Mutating an antibody Fv against small nuclear ribonucleoprotein E

The target was small nuclear ribonucleoprotein E from Agaricomycotina: MSGRKVMVQPINIIFSHLQKHNRVAIWLYDNNDFRIEAYIIGFDEFMNVVLDDAEEVYDCGAKPGKEVPPRRELGRILLKGDNITLIQPVTA

The starting Fv had these heavy (HC) and light (LC) chains, each numbered sequentially: VH: QVQLQESGPELVKPGASVKISCKASGYSITSELMSWVKQSNGKSLEWIGIIEPLLSLTNYNQKFKGKATLTVDQASSTAYMQLNSLTSEDSAVYYCVRVEPRHFHFDYWGQGTTLTVSS VL: DIVLTQSPSSIYASLGERVTLTCKASQDIEKLVNWFQQKPGKSPKTLIYRSSKLADGVPSRFSGGGSGQDYSLTISSLEFEDIGIYYCLQTDELPLTFGGGTRLEIK

Modelled complex:
């Protein structure tokens, strides 16, 4: 491990988002209709997360001639780690 | 004014358990994270773990898994740390520390709880 | 686990002197360093977070800096009230880890 960058453990990726206060996009298993955008403010060893200022975002499947539903505000929610496919930072 | 008031000194026998309290005032206990720190021999600092107090999600230093259990009682605005199977190595000062989540800033420390484990 | 090495273990300095304390990490910690002061018989007090940001109510004679593996805390003009032990903490990776501390005394 010395002298080389090792693969970051998944829990430290979540921790990095929490302590840096990044807004993240979270994708769920078997769900192409929306993603969750939020701040991570809590987590445990099973990768369950507490999300703050959470929103359901529907623009991921936008089609010509169809209106994208407005974002749905969820506030503070728990998301079970078993349901999470991907966590990535929201970028401008 | 933010304050963290810990429970008083504890003298306990080996093998016992103890539950240290940390009463939060001046803010909503559910709005910030709470961490716990052990200070041994008046100098050595070790991070024990952190709790998200609304849903009690916890992360522990592996060294303290099975030794420490962190909880929060929202109704009384009090965080707790239970230490199990005490030995003389658990004799130390224990601090609760508020962690501000936007900057991950350890901003307010409790006054410390002295634990003495003696036979 | 990330190891933080603080050197020297003790500093003896005169009033008004510029004092610099160091904290070296075993890997790059992305400036995610905090500094605490513990006066005799008291709980720790946060001085600096995120390597260089001054905590509320901390005198401006304190400053922090560094990057990568190498970080420092500077007191521009030492005062009697600055006696104590100074610790660094990394918050880049779990488990969170502290340095061993540097004791600062007035000679």
């Amino acid at each position: 491990m010395s002298g080389r960058k090792v693969m970051v453990q998944p829990i430290n990726i979540i921790f990095s988002h929490l302590q840096k206060h990044n807004r993240v996009a979270i994708w769920l298993y078997d769900n192409n209709d929306f993603r969750i955008e939020a701040y991570i403010i809590g987590f445990d060893e099973f990768m369950n997360v507490v999300l703050d200022d959470a929103e359901e975002v529907y623009d991921c499947g936008a089609k010509p001639g169809k209106e994208v539903p407005p974002r749905r505000e969820l506030g503070r929610i728990l998301l079970k780690g078993d349901n999470i496919t991907l966590i990535q930072p929201v970028t401008a | 004014q933010v304050q963290l008031q810990e429970s008083g000194p504890e003298l306990v026998k080996p093998g016992a358990s103890v539950k240290i309290s940390c009463k939060a005032s001046g803010y909503s206990i559910t709005s910030e994270l709470m961490s716990w720190v052990k200070q041994s021999n008046g100098k050595s600092l070790e991070w024990i773990g952190i709790i998200e107090p609304l849903l009690s999600l916890t992360n522990y230093n592996q060294k303290f898994k099975g030794k420490a259990t962190l909880t929060v009682d929202q109704a009384s605005s009090t965080a707790y740390m239970q230490l199990n199977s005490l030995t003389s190595e658990d004799s130390a000062v224990y601090y609760c520390v508020r962690v501000e989540p936007r900057h991950f800033h350890f901003d307010y420390w409790g006054q410390g709880t002295t634990l003495t484990v003696s036979s | 686990d990330i190891v933080l090495t603080q050197s020297p273990s003790s500093i003896y300095a005169s009033l008004g002197e510029r004092v610099t304390l160091t904290c070296k990490a075993s890997q790059d910690i992305e400036k995610l360093v905090n500094w605490f002061q513990q006066k005799p018989g008291k709980s720790p007090k946060t001085l600096i977070y995120r390597s260089s940001k001054l905590a509320d109510g901390v005198p401006s004679r304190f400053s922090g800096g560094g990057s990568g593996q190498d970080y420092s805390l500077t007191i521009s003009s030492l005062e009697f009230e600055d006696i104590g032990i100074y610790y660094c903490l990394q918050t880049d990776e779990l488990p969170l880890t502290f340095g061993g501390g540097t004791r600062l005394e007035i000679k």

All structures were computed, and each effect on binding came from a calculated assessment of the interface rather than an experiment.

Round 1 made HC L57D. The leucine, in CDR-H2, lay against target Phe43, Asp44, Asn48, Val49, Val50 and Leu78. By the model's reckoning, the variant was a weaker binder than the parent sequence, meaning the best design so far, and it was dropped. No reliable complex emerged. A carboxylate probably gave up too much hydration on this largely nonpolar patch, and target Asp44 may have repelled it.

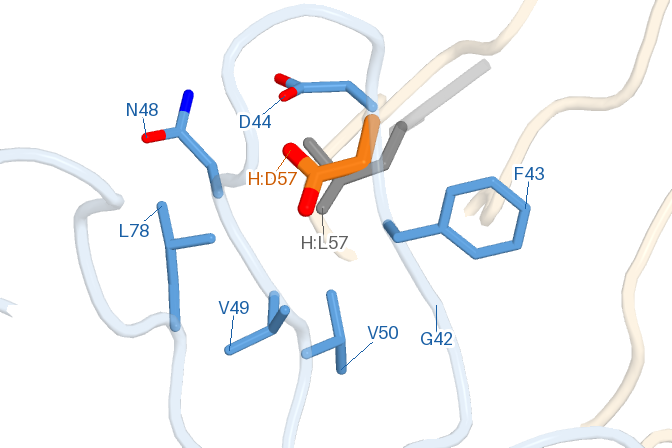
HC L57D is shown with the old side chain gray, the new one orange and target residues blue, including Phe43, Asp44, Val50 and Leu78. Throughout, dashed lines are the polar contacts of just the one model drawn; the discussion ignores those that don't recur across predictions.

Round 2 paired HC L54Y with LC R50S. The leucine touched target Arg76, and the arginine hydrogen-bonded to the backbone of target Gln19. When binding was computed, the variant bound about as strongly as the parent sequence, which was retained. The tyrosine kept the leucine's contact, while the serine made no lasting one. Unless the effects cancelled, that hydrogen bond seemed dispensable.

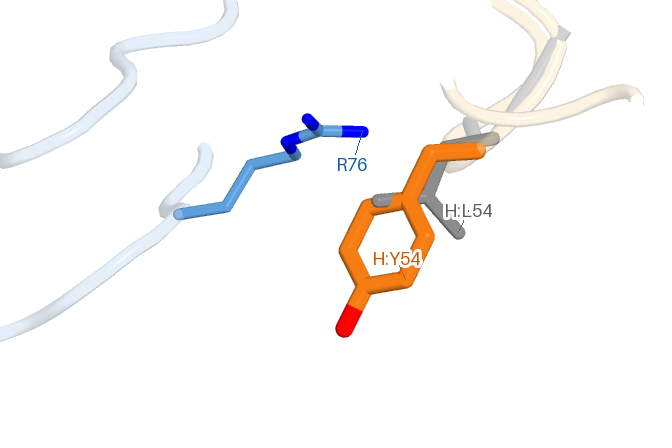
HC L54Y is shown beside target Arg76.

Round 3 introduced HC L33D in CDR-H1, where the leucine grazed target Leu18 and Ile41. The mutation yielded a predicted binder roughly equivalent to the parent sequence and was not kept. The aspartate found no steady partner. HC Asn59 gained a hydrogen bond to the backbone of target Glu45, perhaps offsetting some lost CDR-H2 packing against target Gly42, Asn48 and Val50.

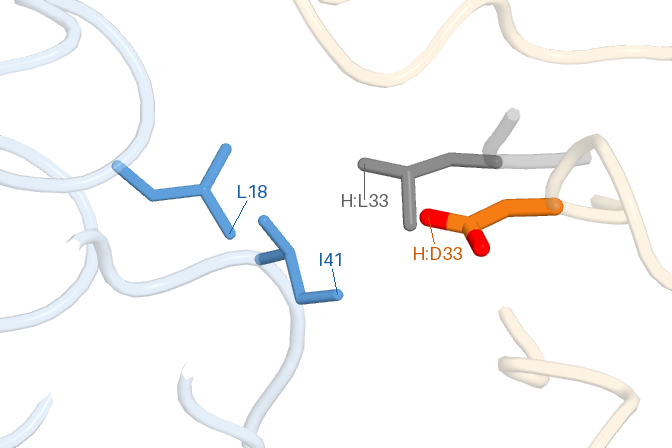
HC L33D is shown with target Leu18 and Ile41.

Round 4 combined HC T58H and LC L94Y. The threonine skimmed target Phe43, Asp44 and Glu45. The leucine, in CDR-L3, rested on target Phe15 and Phe43, and its backbone hydrogen-bonded to target Asn12. The model judged the variant a far weaker binder than the parent sequence, and it was discarded. Its placement was uncertain. Tyrosine may have crowded the target phenylalanines, but the histidine could also have contributed.

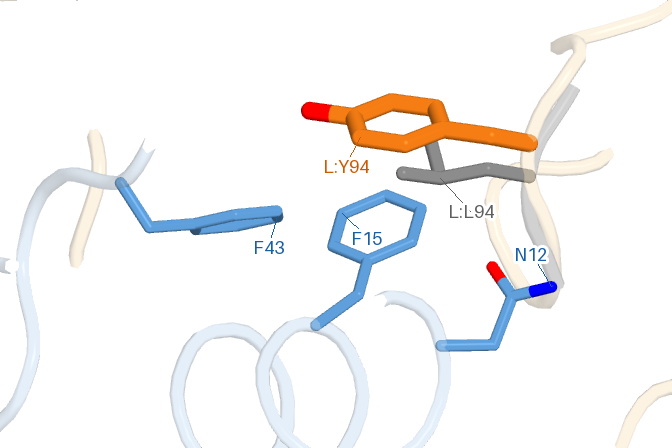
LC L94Y is shown with target Asn12, Phe15 and Phe43.

Round 5 made HC T30S and HC R102A. The threonine's backbone hydrogen-bonded to target Arg76, and the CDR-H3 arginine leaned on target His21. In the calculation, the variant bound about as strongly as the parent sequence, which stayed. The serine only brushed target Arg76, but the alanine still reached target His21, suggesting that this contact needed neither length nor charge.

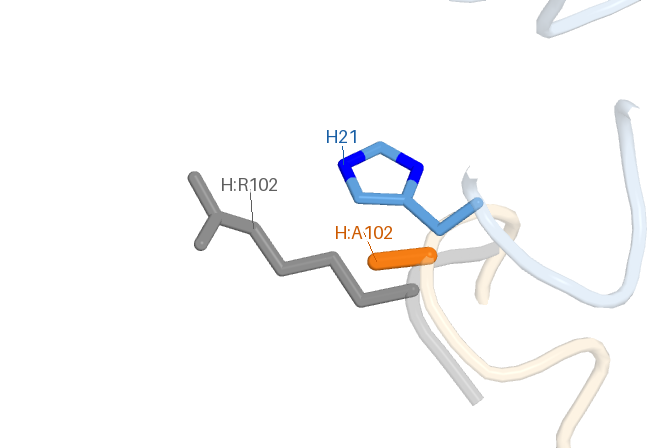
HC R102A is shown beside target His21.

Round 6 tried HC L57F with LC L94F. Both leucines touched target Phe43, the first within the strand patch around target Val50, the second alongside target Phe15. Together the mutations yielded a far looser predicted binder, so the parent sequence stood. The complex could not be modelled with confidence. Because both replacements were hydrophobic, size or shape was the likelier problem, at either site or both.

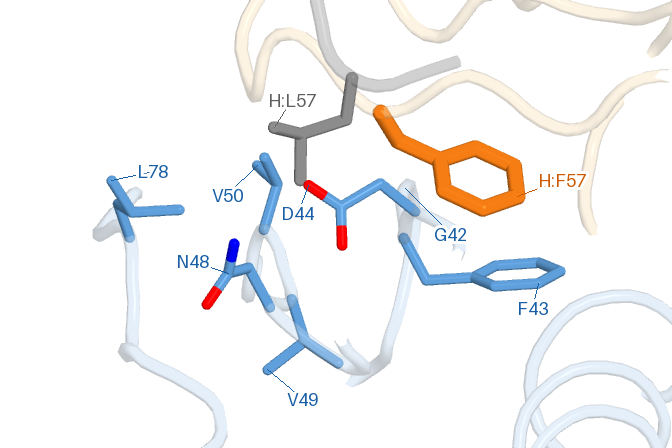
HC L57F, laid onto the earlier design's pose, is shown with target residues including Phe43, Val50 and Leu78.

Round 7 joined HC F104R to LC R50E. The phenylalanine covered Phe15, Leu18 and Gln19 on the target helix, and the arginine bonded to the backbone of target Gln19. By the model's estimate, this was a much weaker binder than the parent sequence, and it was set aside. No dependable structure resulted. Putting a charge against nonpolar helix residues was a plausible cause, though the LC charge reversal was not tested separately.

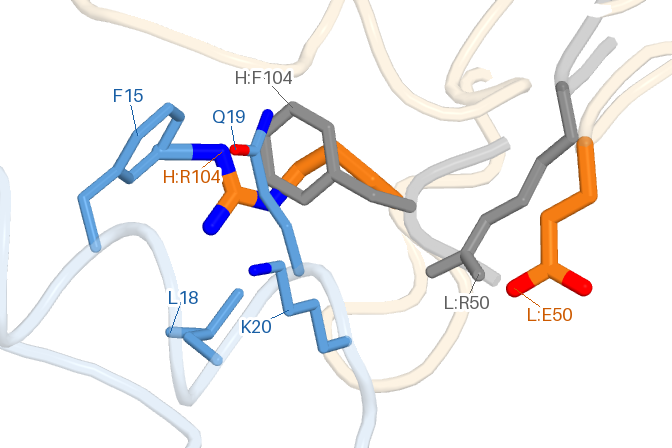
HC F104R and LC R50E are shown with target Phe15, Leu18, Gln19 and Lys20.

Round 8 made LC T91D in CDR-L3, where the threonine only just reached target Phe15 and Gln19. Assessed against the target, the variant was predicted to bind far more strongly than the parent sequence, and it took over that role. The aspartate packed against target Gln19 and hydrogen-bonded to it. Meanwhile, HC Glu52 gained contact with target Ile41 and a salt bridge to target Arg76. A carboxylate is a good acceptor for a glutamine amide, and this pairing may have settled the whole Fv into a better position.

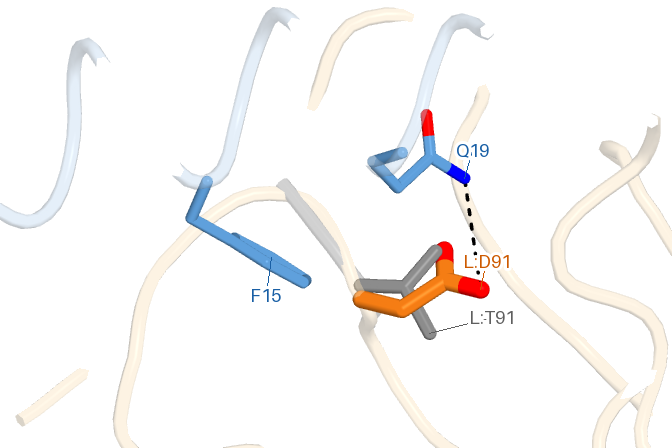
LC T91D is shown with target Phe15 and Gln19.

Round 9 combined HC E52I and LC E30Y. HC Glu52 touched target Ile41, Gly42 and Val50 and paired with target Arg76, while LC Glu30 grazed target Lys20. The mutations yielded a much looser modelled binder than the parent sequence and were rejected. The isoleucine met target Gly42 and Phe43, and the tyrosine held no contact. The salt bridge vanished, along with the contacts of HC Thr30 and HC Leu54 with target Arg76. New bonds elsewhere, to target Gln19 and Asp52, apparently could not compensate, although neither mutation was isolated.

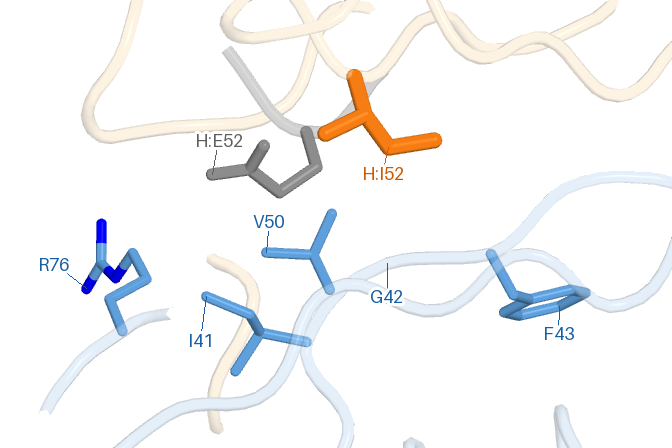
HC E52I is shown with target Ile41, Gly42, Phe43, Val50 and Arg76.

Round 10 made LC L96I, changing a leucine that sat against target Phe15. As the model saw it, the variant was a far weaker binder, and the parent sequence remained. Isoleucine lost that contact. LC Arg50 gained a hydrogen bond to target Gln19, but HC Thr30 and HC Glu52 lost their bonds to target Arg76. Branching closer to the backbone probably spoiled the fit against the ring and shifted the Fv.

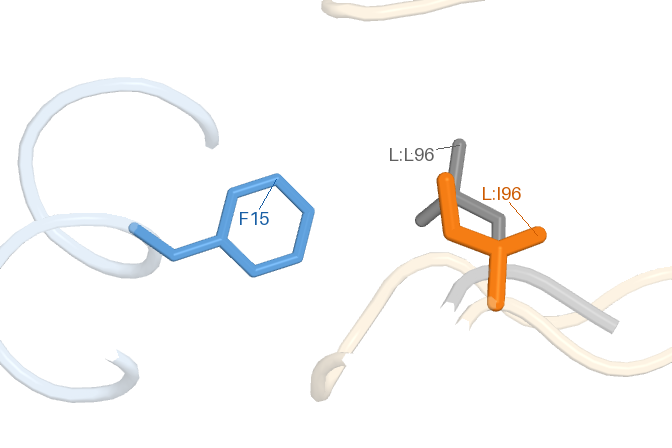
LC L96I is shown beside target Phe15.

Round 11 introduced LC E93M, where the glutamate lay against target Asn12. When binding was modelled, the variant bound more strongly than the parent sequence, and the mutation was carried forward. Methionine kept the contact, and neighbouring LC Leu94 now also reached target Ile11. A flexible, uncharged side chain may have been easier to bury, letting the loop settle against the helix.

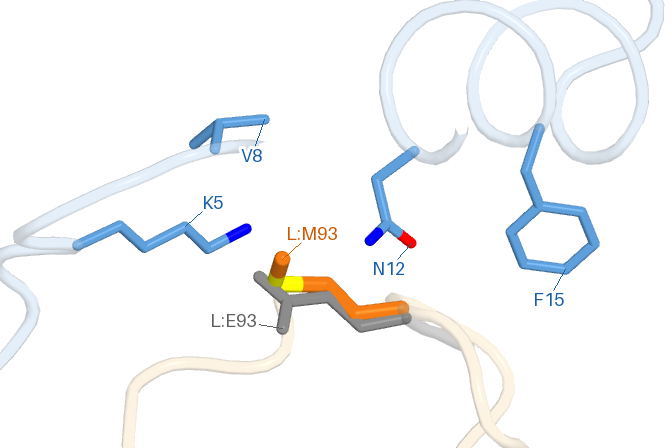
LC E93M is shown with target Lys5, Val8, Asn12 and Phe15.

Round 12 paired LC L94I with LC L96D. Both leucines touched target Phe15, and LC Leu94 also engaged target Ile11, Asn12 and Phe43. Applied to the parent sequence, the pair yielded a far looser predicted binder and was dropped. There was no trustworthy arrangement to inspect. Given round 10, replacing LC Leu96 with a charged residue could have sufficed, leaving the effect of LC L94I unknown.

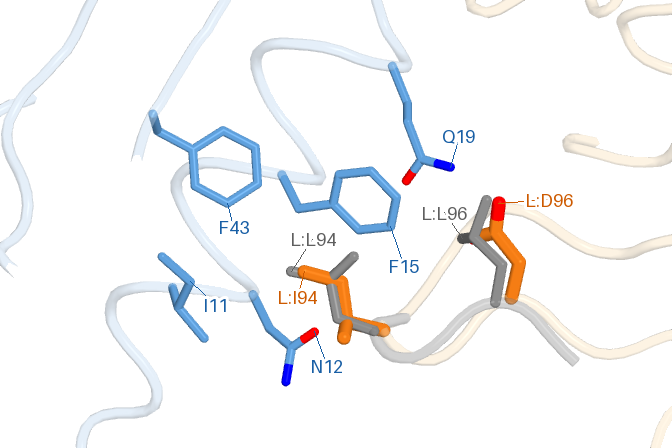
LC L94I and LC L96D are shown with target Ile11, Asn12, Phe15, Gln19 and Phe43.

Round 13 made HC S31W and LC D92Y. The serine had marginal contact with target Arg76, as did the aspartate with target Phe15. By the model's reckoning, the variant was a much weaker binder, so the parent sequence was kept. The tyrosine stayed marginal, while the tryptophan packed against target Arg76, which lost its bonds to HC Thr30 and HC Glu52. The bulky ring may have displaced these polar partners, though the tyrosine could have shared the blame.

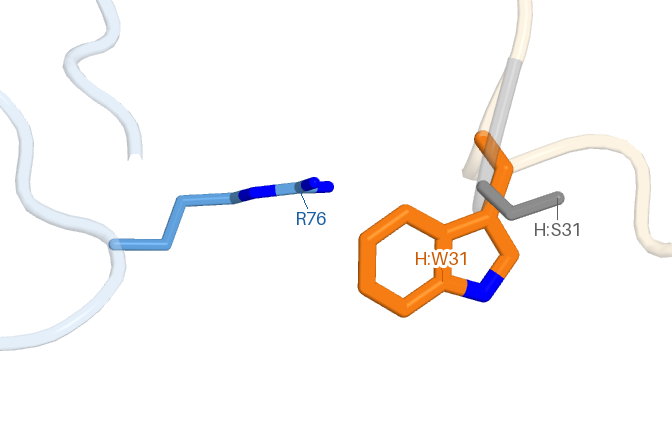
HC S31W is shown beside target Arg76.

Round 14 combined HC S56G and HC P101I. The serine had no stable target contact, and the proline's backbone hydrogen-bonded to target His21. On assessment, the variant was expected to bind more strongly than the parent sequence, and both mutations were adopted. The glycine made no contact, whereas the isoleucine packed against target Ile41. LC Asp91 lost its packing with target Gln19 but kept the hydrogen bond. The new hydrophobic contact may have helped, as may extra backbone freedom in CDR-H2.

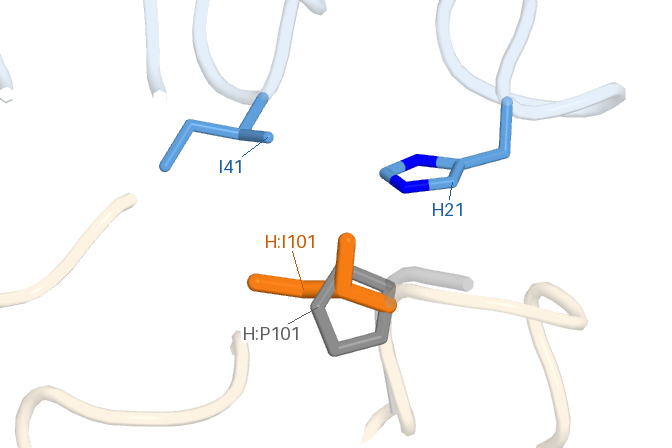
HC P101I is shown with target His21 and Ile41.

Round 15 tried HC R102P, at an arginine that by then only brushed target His21. The mutation yielded a modelled binder about equal to the parent sequence and was not retained. Proline packed against target His21, but HC Ile101 lost target Ile41, so one contact was possibly traded for another. As in round 5, the arginine seemed unnecessary.

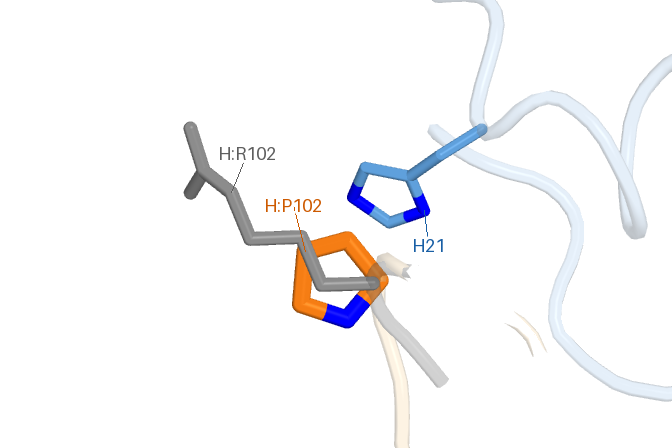
HC R102P is shown beside target His21.

Round 16 joined HC L33N to LC L94E. HC Leu33 lightly touched target Leu18 and Ile41, while LC Leu94 lay against target Ile11, Phe15 and Phe43 and bonded through its backbone to target Asn12. The model rated the variant a weaker binder, and the parent sequence stood. The asparagine hydrogen-bonded to the backbone of target Ile41, and the glutamate kept the leucine's contacts except target Ile11. HC Glu52 lost its salt bridge, and HC Leu55 lost target Ile77. Since HC position 33 had tolerated aspartate, a charge beside the target phenylalanines was the likelier, though unproven, cause.

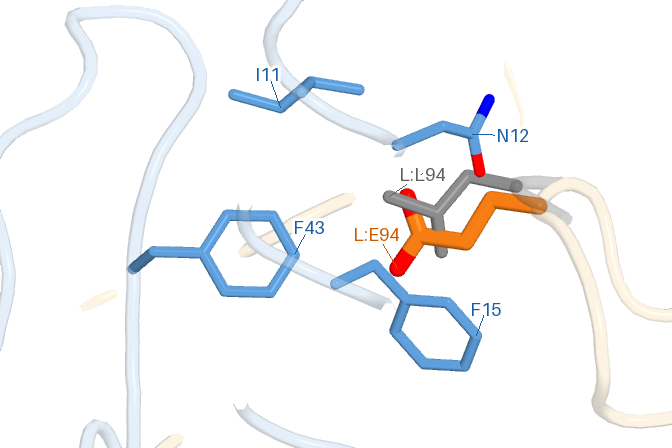
LC L94E is shown with target Ile11, Asn12, Phe15 and Phe43.

Round 17 made LC S51T, at a CDR-L2 serine without a steady target partner. In the prediction, the variant bound about as strongly as the parent sequence, which was left unchanged. Threonine had no partner either, as might be expected of a conservative change away from the target.

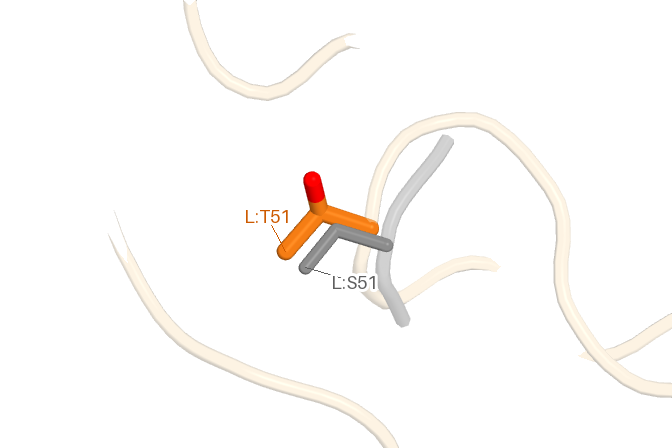
LC S51T is shown with no target residue near enough to draw.

Round 18 introduced LC K31E, at a CDR-L1 lysine that made no lasting target contact. The mutation yielded a predicted binder on a par with the parent sequence and was not adopted. The glutamate also stayed clear of the target, probably too far away for the charge reversal to matter.

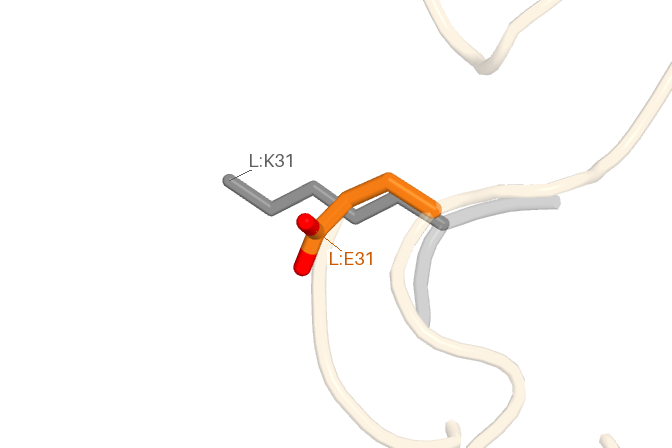
LC K31E is shown with no target residue within drawing range.

The best design carried HC S56G, HC P101I, LC T91D and LC E93M. Its interface was modelled with confidence, and it was predicted to bind far more strongly than the starting Fv.

Its sequence was: VH: QVQLQESGPELVKPGASVKISCKASGYSITSELMSWVKQSNGKSLEWIGIIEPLLGLTNYNQKFKGKATLTVDQASSTAYMQLNSLTSEDSAVYYCVRVEIRHFHFDYWGQGTTLTVSS VL: DIVLTQSPSSIYASLGERVTLTCKASQDIEKLVNWFQQKPGKSPKTLIYRSSKLADGVPSRFSGGGSGQDYSLTISSLEFEDIGIYYCLQDDMLPLTFGGGTRLEIK

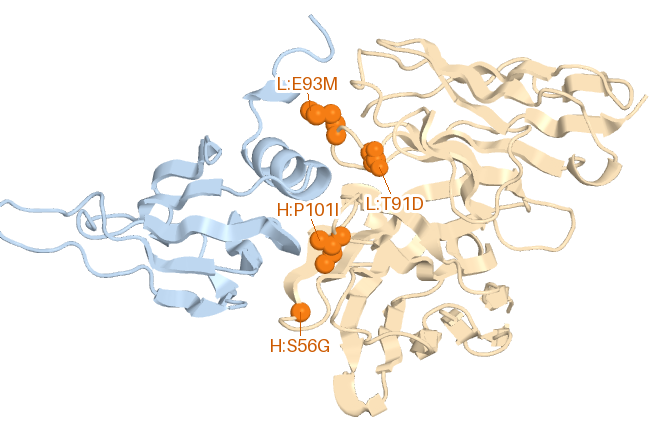
The whole final complex is shown with the target pale blue, the binder pale orange and side chains that differ from the start as orange spheres.

Overall, the predictions favored closely fitted nonpolar side chains on two target surfaces. HC Leu55 and HC Leu57 covered the strands around target Val50 and Leu78, while HC Phe104, LC Leu94 and LC Leu96 surrounded Phe15 on the target helix. Single mutations supported the preference for leucine at HC 57 and LC 96. The evidence at HC 104 and LC 94 came only from pairs, and HC 55 was never varied.

Around this core, the predictions favored aspartate at LC 91 to hydrogen-bond with target Gln19, methionine over glutamate at LC 93, and glycine at HC 56 together with isoleucine at HC 101. They also appeared to favor glutamate at HC 52, since every variant that lost its salt bridge to target Arg76 was computed to bind less well.

The changes to avoid, by these predictions, were charges on the nonpolar patches, larger or differently branched replacements for the core leucines, and possibly bulk that separated target Arg76 from its polar partners. HC 33, HC 54, HC 102, LC 31 and LC 51 each tolerated change without a predicted gain.